# Nanobody mutations against a Bacillaceae N-acetylglutamate synthase

A phenylalanine on one of the target's strands marked the spot where the nanobody's CDR loops converged. The target was N-acetylglutamate synthase from Bacillaceae, possibly a single domain of it, and the binder was a 117-residue VHH. All structures and outcomes here were computed by a structure prediction model, and none was tested experimentally.

Target sequence: MNYNGRTFVSVQNTDNGEVSSKTFFQYKQEGNIISAAYGGGEIIQGTLIGIVNEDGSLEFRYNHVNNKNEIRGGKCHSKPEILQDGRIRLYENWQWQDDEGTEGHSIIEEVKE

Starting nanobody, the first lead: EVQLVESGGGLVQPGRSLTLSCAASGFTSSPDYMGWYRQAPGKQRELVAAIFSGSINYADSVKGRFTISRDNAKNSIYLQMNSLRPEDTALYYCAALSLEEGAFRYWGQGTQVTVSS

The predicted pose of the binder on its target:
Amino acid sequence: MNYNGRTFVSVQNTDNGEVSSKTFFQYKQEGNIISAAYGGGEIIQGTLIGIVNEDGSLEFRYNHVNNKNEIRGGKCHSKPEILQDGRIRLYENWQWQDDEGTEGHSIIEEVKE
Amino acid sequence: EVQLVESGGGLVQPGRSLTLSCAASGFTSSPDYMGWYRQAPGKQRELVAAIFSGSINYADSVKGRFTISRDNAKNSIYLQMNSLRPEDTALYYCAALSLEEGAFRYWGQGTQVTVSS
């Protein structure tokens, strides 16, 4: 699975998340190392870094500044699905780095051509 | 009707600079994501630089040499290309995403940049 250069948009998130349908993700990959810049909606600027597993799933840490000038971050596990048109959909299980260990789910998809 | 119009391409010697421009029109609201892509003969189109919200992303091969900027009042983006190399030779495309139609990517026709002695 190669994520390098792919652009994603959020299509679904639980209410306790800050990523929305206005949030874009621009992925880079070098070997098994993944990184991305993201932003839009409530998020001013975000970045993530992690690894790509042999089955194509992702494990990463993320952090961003939101529109309330708060620094938010956590960890995420993403599972890929290849759509019929060749686009990637990622099913994300994320957890805030807070005292409660707040969890949520989201879906991001590659943008259409 | 959405249109993206690139300009500023040309033939330049290695080490020289060029500035590309892209004007967007026909969007109901300003695009949230705009970027520059390039395609060299026989290669796949690749991202050069993208700007969206407070985030900017550059291809590793151009980082430190190219700078993307945006003028929201003119719905335009620019690419300042410094220290040009022969491997930067490509057709450069402007791209924009419209959230109003499910984050659909729109392309310009491209502007040719040729870096040669």
């Amino acid at each position: 699975m190669n994520y390098n250069g792919r652009t994603f948009v959020s299509v679904q998130n639980t209410d306790n998340g800050e990523v929305s349908s206005k949030t874009f993700f621009q992925y880079k990959q070098e070997g098994n190392i993944i990184s991305a810049a993201y932003g839009g909606g409530e998020i001013i600027q975000g970045t993530l870094i992690g690894i790509v597993n042999e089955d194509g799933s992702l494990e990463f840490r993320y952090n961003h500044v939101n529109n309330k000038n708060e620094i938010r971050g956590g960890k995420c596990h993403s599972k890929p699905e290849i759509l019929q048109d060749g686009r990637i959909r990622l099913y994300e299980n994320w957890q805030w780095q807070d005292d409660e260990g707040t969890e949520g789910h989201s879906i991001i998809e590659e943008v259409k051509e | 009707e959405v249109q993206l119009v690139e300009s500023g391409g040309g033939l330049v010697q290695p080490g020289r600079s060029l500035t590309l421009s892209c004007a967007a029109s026909g969007f109901t609201s300003s695009p949230d994501y705009m970027g520059w892509y390039r395609q060299a003969p026989g290669k796949q189109r690749e991202l050069v630089a993208a700007i969206f919200s407070g985030s900017i992303n550059y291809a590793d091969s151009v980082k430190g040499r190219f700078t993307i900027s945006r003028d929201n009042a003119k719905n335009s983006i620019y690419l300042q290309m410094n220290s040009l190399r022969p491997e930067d030779t490509a057709l450069y495309y402007c791209a924009a995403l419209s959230l109003e139609e499910g984050a659909f990517r729109y392309w310009g026709q491209g502007t040719q940049v040729t870096v040669s002695s």

Numbering runs sequentially along each chain rather than following an antibody scheme. The phenylalanine was target Phe24. CDR1 lay against it, CDR2 extended to target Lys28 and Ala37 through Ile44, and CDR3 reached the target's C-terminal Val111, Lys112 and Glu113.

## Leu97Trp

Leu97Trp, in CDR3, was predicted to be strongly deleterious. The leucine had rested against target Phe24 and Val111, whereas the mutant could not be placed reliably. The indole was probably too large for that space.

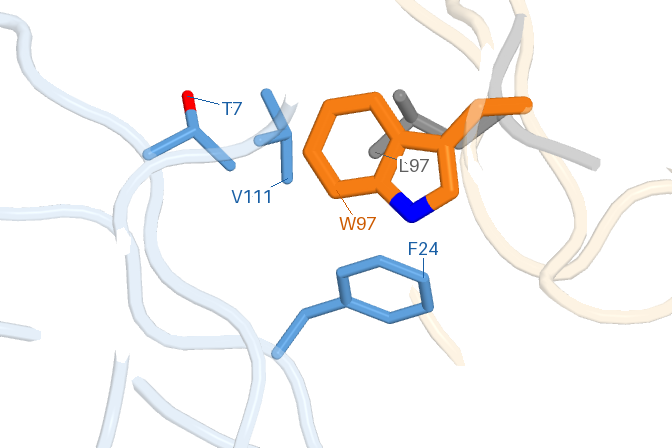
Leu97Trp overlaid on the earlier pose, with the old side chain gray, the new one orange and target Thr7, Phe24 and Val111 blue. The close-ups each come from a single predicted structure, whose polar contacts are dashed; the text follows the consensus of the predictions, so the two can differ.

## Phe104Ile

Phe104Ile, in CDR3, gave a better predicted binder and became the current lead. The phenylalanine had lain against target Lys112 and Glu113, which the isoleucine only grazed. The contacts did not explain the gain, but suggested that these charged residues needed no aromatic partner.

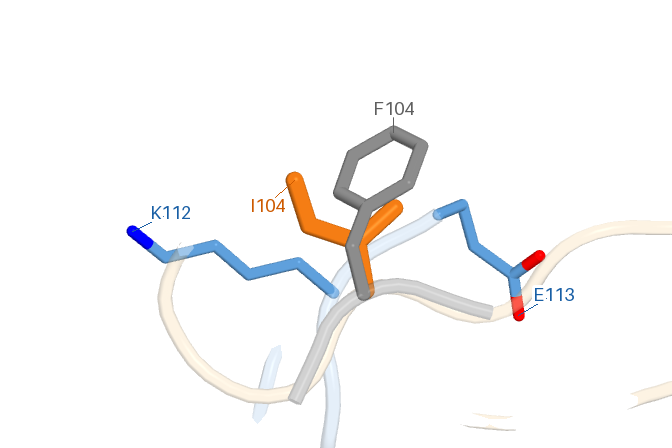
Phe104Ile beside target Lys112 and Glu113.

## Ser53Ile and Arg105Glu

Combining Ser53Ile in CDR2 with Arg105Glu in CDR3 was expected to give a much weaker binder. The serine had touched target Gly39 and hydrogen-bonded to the backbone of Ile43 and Ile44. The arginine had formed a salt bridge with target Glu113, a hydrogen bond to Thr7 and a backbone pairing with Lys112. No dependable pose remained. Charge repulsion and the missing hydroxyl were both plausible causes.

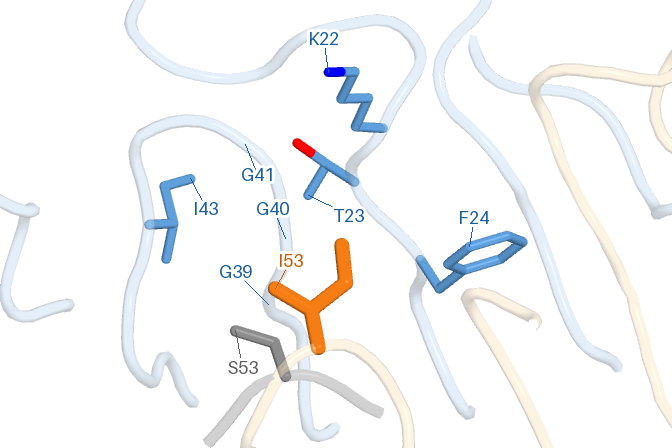
Ser53Ile overlaid on the earlier pose, near target Phe24, Gly39, Gly40 and Ile43.

## Tyr33Phe and Ser55Arg

The mutant with Tyr33Phe in CDR1 and Ser55Arg in CDR2 was a far poorer predicted binder. The tyrosine had hydrogen-bonded to target Gln26 while touching Thr7 and Phe24, and the serine had bonded to the backbone of target Tyr38. Both hydroxyls were removed and a long cation added, but with the pose uncertain, neither mutation could be singled out.

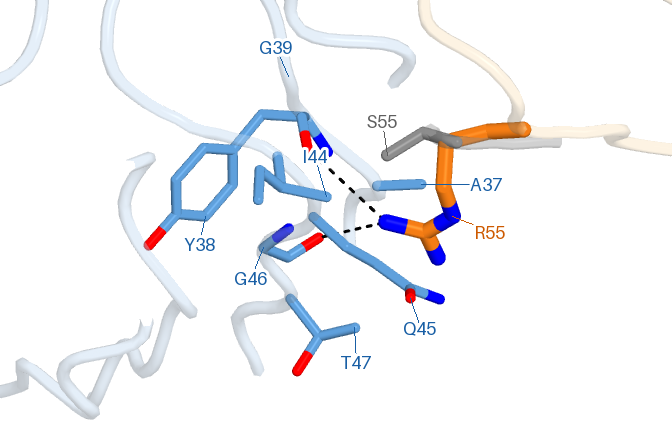
Ser55Arg near target Ala37, Tyr38, Ile44 and Gln45.

## Ser53Tyr

In CDR2, Ser53Tyr was predicted to be deleterious. The ring contacted target Phe24, Gly39 and Gly40, and a hydrogen bond to the Lys22 backbone replaced those to Ile43 and Ile44. Binder Ile104 gained contact with target Glu113, but binder Tyr33 left target Phe24 and binder Gly54 lost its backbone bond to target Ile44. The added bulk may have displaced its neighbors.

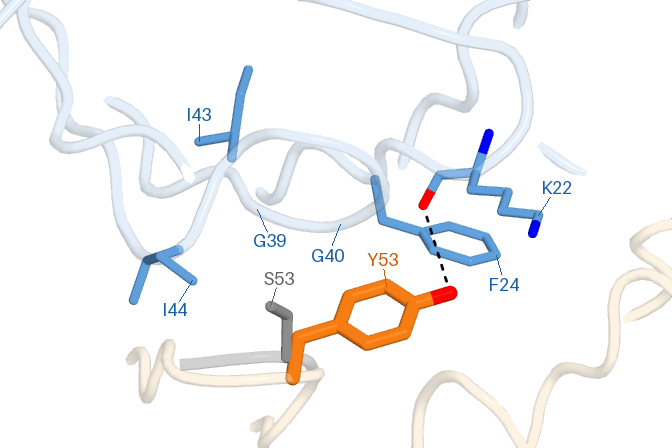
Ser53Tyr among target Lys22, Phe24, Gly39, Gly40, Ile43 and Ile44.

## Arg105Tyr

A much weaker binder was expected from Arg105Tyr in CDR3. The arginine's links to target Thr7, Lys112 and Glu113 gave way to an unresolved binding mode. A rigid, neutral ring presumably could not stand in for a flexible cation beside the glutamate.

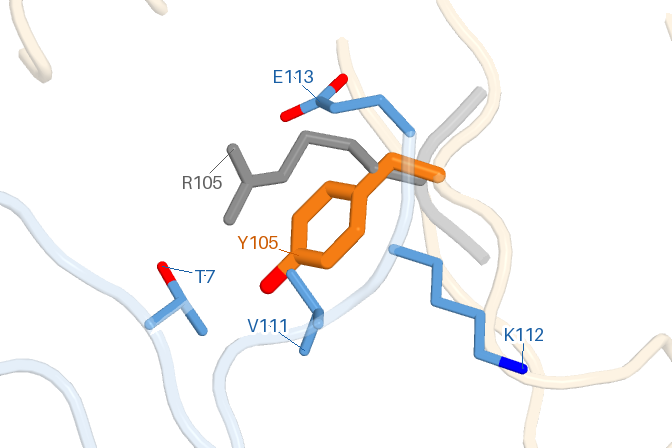
Arg105Tyr overlaid on the earlier pose, with target Thr7, Val111, Lys112 and Glu113.

## Ser55Ile and Asn57Asp

Together, the CDR2 mutations Ser55Ile and Asn57Asp were predicted to be beneficial, and both joined Phe104Ile in the current lead. Position 55 traded its hydrogen bond to the target Tyr38 backbone for packing against Tyr38 and Gln45. Position 57 exchanged contact with target Gln26 for a salt bridge to Lys28.

Binder Trp107, in the framework, also settled against target Glu113, while binder Ser53 and Gly54 lost their bonds to the target backbone at Ile43 and Ile44. The nonpolar contact, the charge pair or both apparently outweighed those losses.

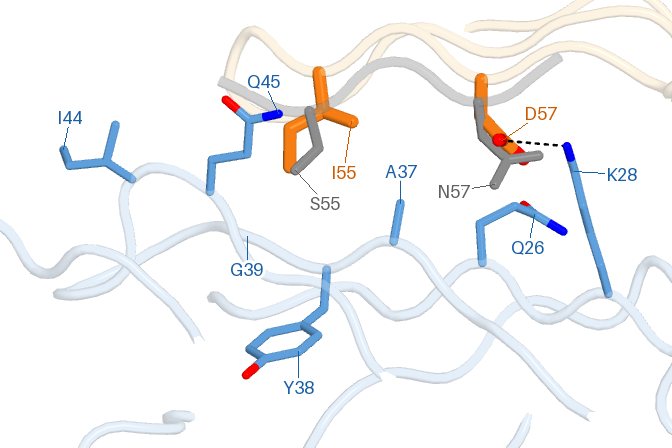
Ser55Ile and Asn57Asp with target Gln26, Lys28, Tyr38 and Gln45.

## Arg105Gln

Arg105Gln made a far poorer predicted binder. In the current lead, this CDR3 arginine lay on target Val111, paired backbones with Lys112 and formed the salt bridge to Glu113. The mutant had no trustworthy pose, suggesting that a shorter, uncharged hydrogen-bond donor was insufficient.

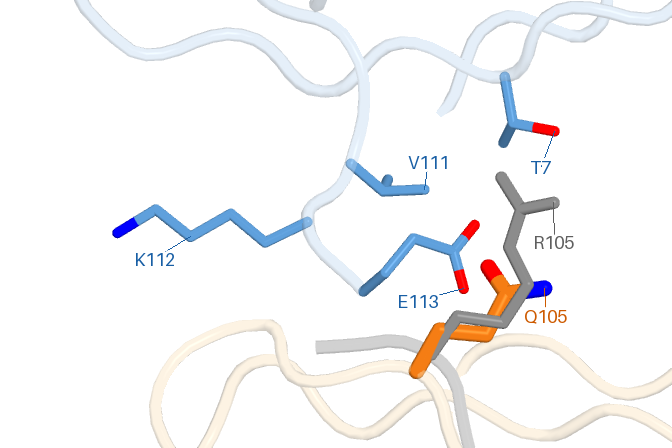
Arg105Gln overlaid on the earlier pose, near target Thr7, Val111, Lys112 and Glu113.

## Phe52Tyr and Leu99Val

With Phe52Tyr in CDR2 and Leu99Val in CDR3, the nanobody was expected to be a weaker binder. The tyrosine stayed on target Phe24, Gln26 and Tyr38, but replaced packing against Ala37 with a bond to its backbone. The valine kept the leucine's contacts with target Lys22 and Phe24.

Binder Ser53 gained a bond to the target Gly40 backbone, but binder Tyr33 lost its bond to target Thr7 and its contact with Phe24, and binder Trp107 lost its packing against target Glu113. Either mutation could have caused these shifts.

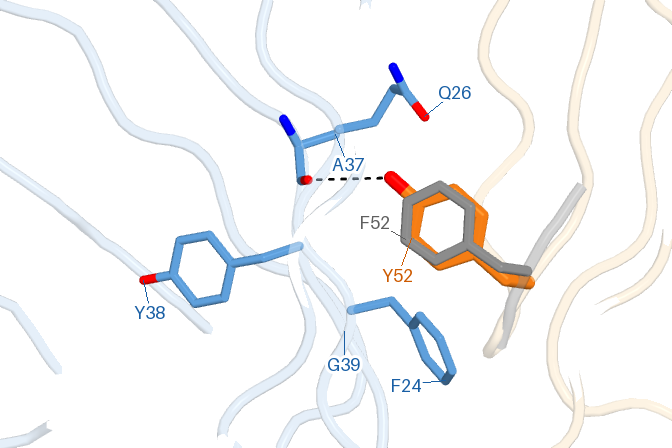
Phe52Tyr against target Phe24, Gln26, Ala37, Tyr38 and Gly39.

## Tyr58Val and Arg105Asn

Tyr58Val in CDR2 plus Arg105Asn in CDR3 was predicted to be severely deleterious. The tyrosine had bonded through its backbone to target Lys28, and the arginine had held the target's C-terminal end. No reliable complex emerged. Valine could in principle keep a backbone bond, but its own effect was not isolated.

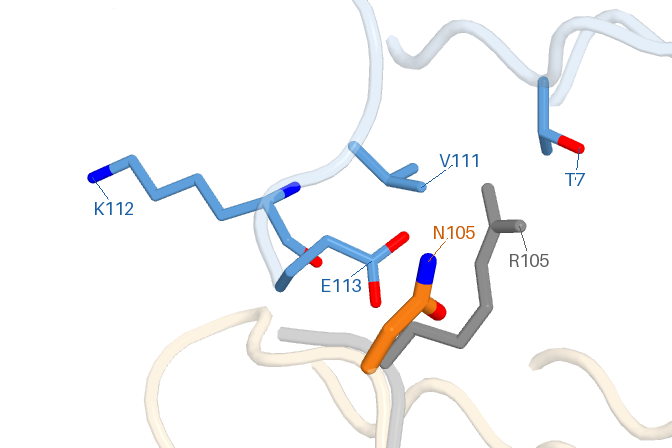
Arg105Asn overlaid on the earlier pose, beside target Thr7, Val111, Lys112 and Glu113.

## Tyr33Asp

The CDR1 mutant Tyr33Asp was a much poorer predicted binder. In the current lead, the tyrosine hydrogen-bonded to target Thr7 and Gln26 and leaned on Thr7 and Phe24. The aspartate scarcely reached Thr7 and was probably too short to span these strands. Binder Arg105 and Trp107 also lost their polar links to target Glu113.

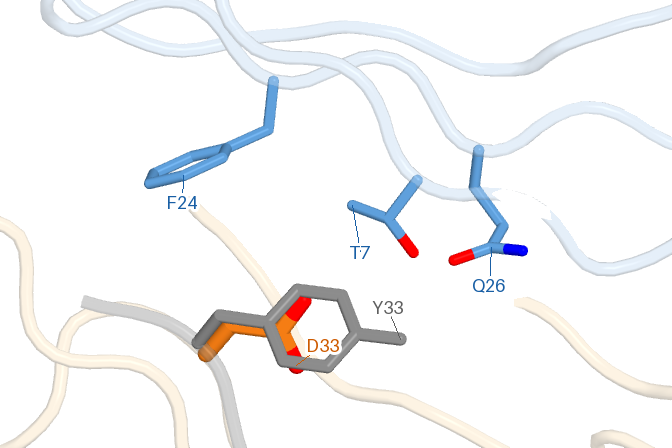
Tyr33Asp with target Thr7, Phe24 and Gln26.

## Ile104Pro

Ile104Pro, in CDR3, was predicted to be highly deleterious. Proline kept the contacts that isoleucine by then made with target Lys112 and Glu113. However, binder Ala103 lost its backbone bond to target Lys112, and binder Trp107 its packing against target Glu113. Proline's constrained backbone likely distorted the loop's pairing with the target.

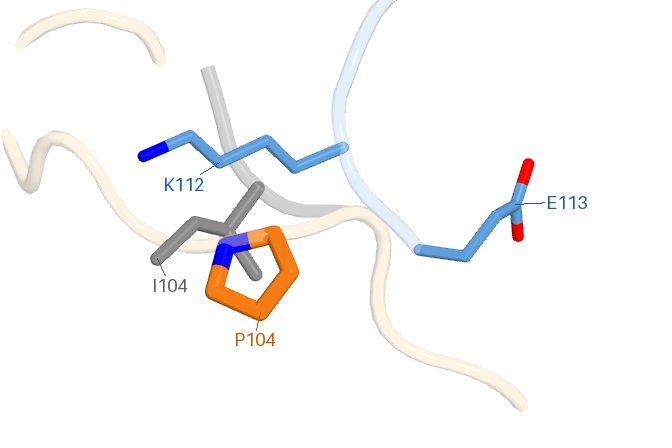
Ile104Pro beside target Lys112 and Glu113.

## Ile104Asn

At the same position, Ile104Asn was expected to yield a weaker binder. The asparagine left target Glu113 and only brushed Lys112. Binder Tyr33 lost its bond to target Thr7, and binder Phe52 and Trp107 lost packing against target Ala37 and Glu113, respectively. A nonpolar side chain may have supported the loop better.

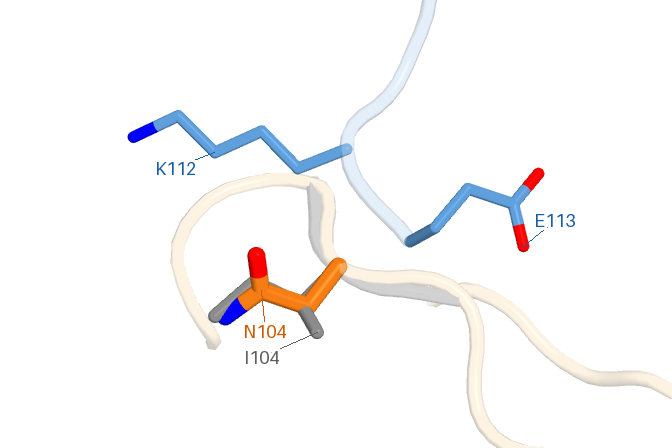
Ile104Asn beside target Lys112 and Glu113.

## Phe52Ile and Asp57Tyr

A far poorer predicted binder resulted from Phe52Ile and Asp57Tyr, both in CDR2. The isoleucine retained target Phe24 and Gln26 but no longer reached Ala37 or Tyr38. The tyrosine lay against target Gln26 and Lys28, without the salt bridge. Binder Tyr33 also lost its bond to target Thr7, and binder Ser53 its contact with target Gly39. Reduced strand coverage and the lost charge pair could each have contributed.

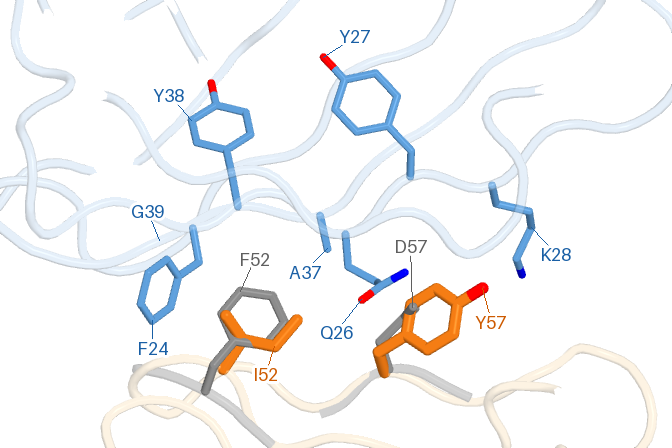
Phe52Ile and Asp57Tyr with target Phe24, Gln26, Lys28, Ala37 and Tyr38.

## Arg105Asn

On its own, Arg105Asn in CDR3 was predicted to be strongly deleterious. Where the arginine had engaged target Val111, Lys112 and Glu113, the short, neutral amide left the nanobody without a credible placement. This mutation was therefore enough to account for the earlier result with Tyr58Val.

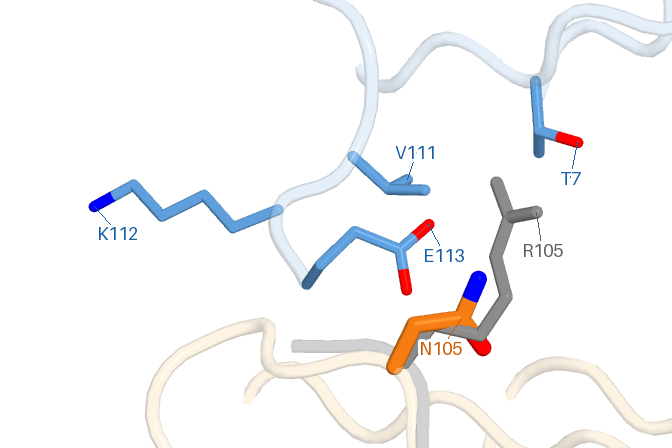
Arg105Asn overlaid on the earlier pose, with target Thr7, Val111, Lys112 and Glu113.

## Tyr33Phe and Arg105Gly

Pairing Tyr33Phe in CDR1 with Arg105Gly in CDR3 was expected to produce a far weaker binder. The mutations removed the hydroxyl near target Thr7 and Gln26 and the cation facing target Glu113, and the pose became uncertain. Losing the arginine was probably sufficient, so the hydroxyl's importance stayed unsettled.

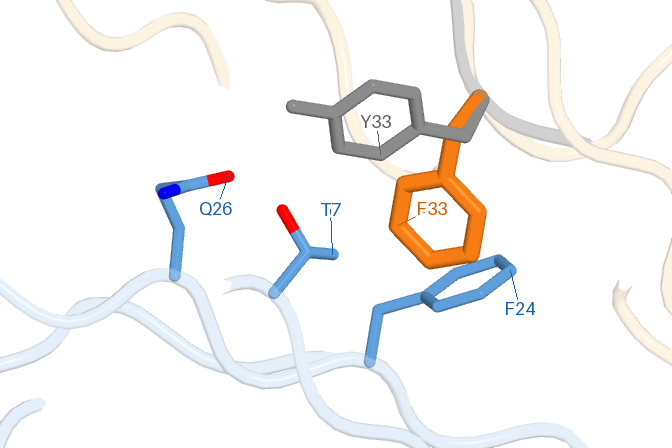
Tyr33Phe overlaid on the earlier pose, near target Thr7, Phe24 and Gln26.

## Leu99Ala

Leu99Ala, in CDR3, was predicted to be beneficial and was carried into the current lead. The alanine kept contact with target Lys22 but gave up Phe24. Binder Ser53 gained hydrogen bonds to the target backbone at Gly40, Ile43 and Ile44, although binder Tyr33 lost its bond to target Thr7 and its contact with Phe24. The smaller side chain may have let CDR2 sit more closely.

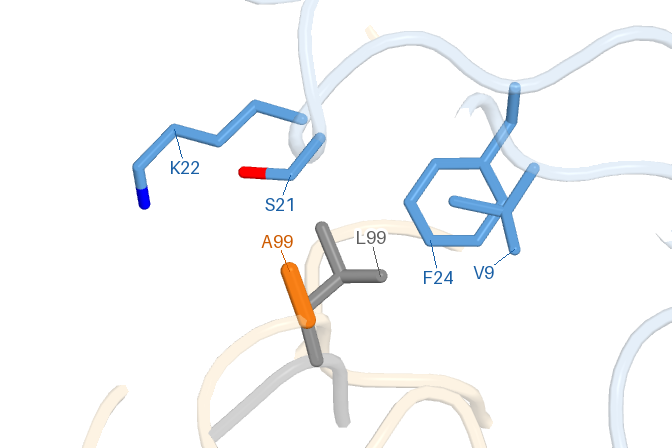
Leu99Ala near target Val9, Ser21, Lys22 and Phe24.

## Ile55His

The CDR2 mutant Ile55His was a poorer predicted binder. Histidine preserved the isoleucine's contacts with target Ala37, Tyr38 and Gln45 and added bonds to the Tyr38 and Gly46 backbone. Binder Gly54 gained a bond to target Gln45, while binder Ser53 lost those to target Ile43 and Ile44. The new bonds perhaps failed to repay the cost of taking a polar ring out of water.

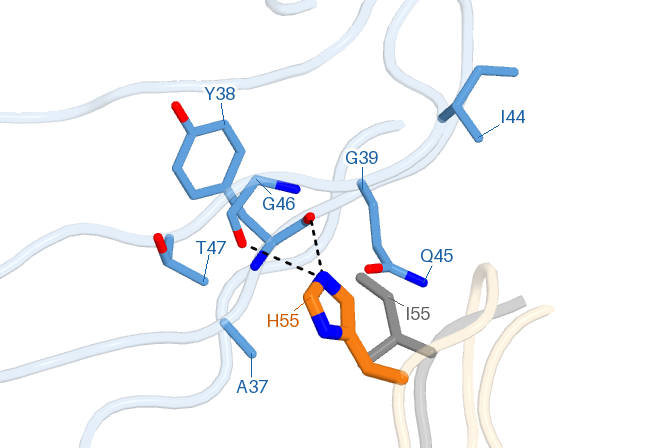
Ile55His among target Ala37, Tyr38, Gln45 and Gly46.

## The design with Ser55Ile, Asn57Asp, Leu99Ala and Phe104Ile

The best design overall carried these four mutations. It was a far better predicted binder than the starting nanobody, and its interface was modelled with confidence.

Final sequence: EVQLVESGGGLVQPGRSLTLSCAASGFTSSPDYMGWYRQAPGKQRELVAAIFSGIIDYADSVKGRFTISRDNAKNSIYLQMNSLRPEDTALYYCAALSAEEGAIRYWGQGTQVTVSS

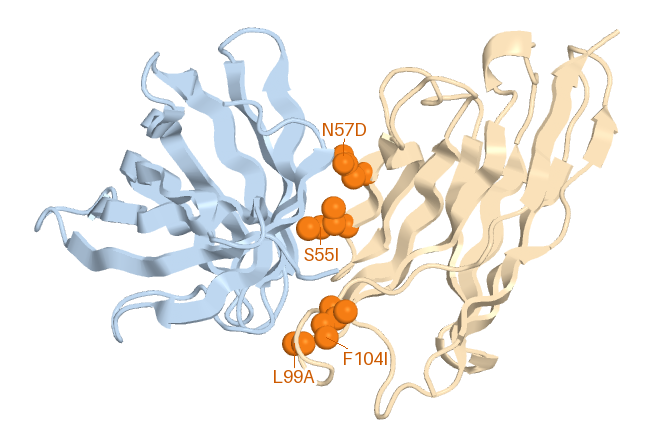
The final complex, with the target pale blue, the binder pale orange and the side chains that differ from the start as orange spheres.

## What the predictions favored against this target

The clearest preference was for arginine at binder position 105, opposite target Glu113. Tyrosine, glutamine and asparagine each sharply reduced predicted binding, implying a need for its charge, its reach or both. Around target Phe24 and Gln26, the predictions favored tyrosine over aspartate at binder position 33 and leucine over tryptophan at 97. Binder Phe52 covered the same strands, though its replacements were tried only alongside other mutations.

In CDR2, the favored combination was a small hydrogen-bonding serine at 53, a nonpolar isoleucine at 55 and an aspartate at 57, which joined binder Asp60 in pairing with target Lys28. In CDR3, alanine was preferred to leucine at 99, with neighboring Glu100 forming a salt bridge to target Lys22 in the final model, and isoleucine was the best residue tried at 104.

The predictions argued against large rings at binder positions 53 and 97, proline or asparagine at 104, and any replacement of Arg105. Added contacts were an unreliable guide, since histidine at 55 made new hydrogen bonds and fared worse, while alanine at 99 surrendered a contact and fared better.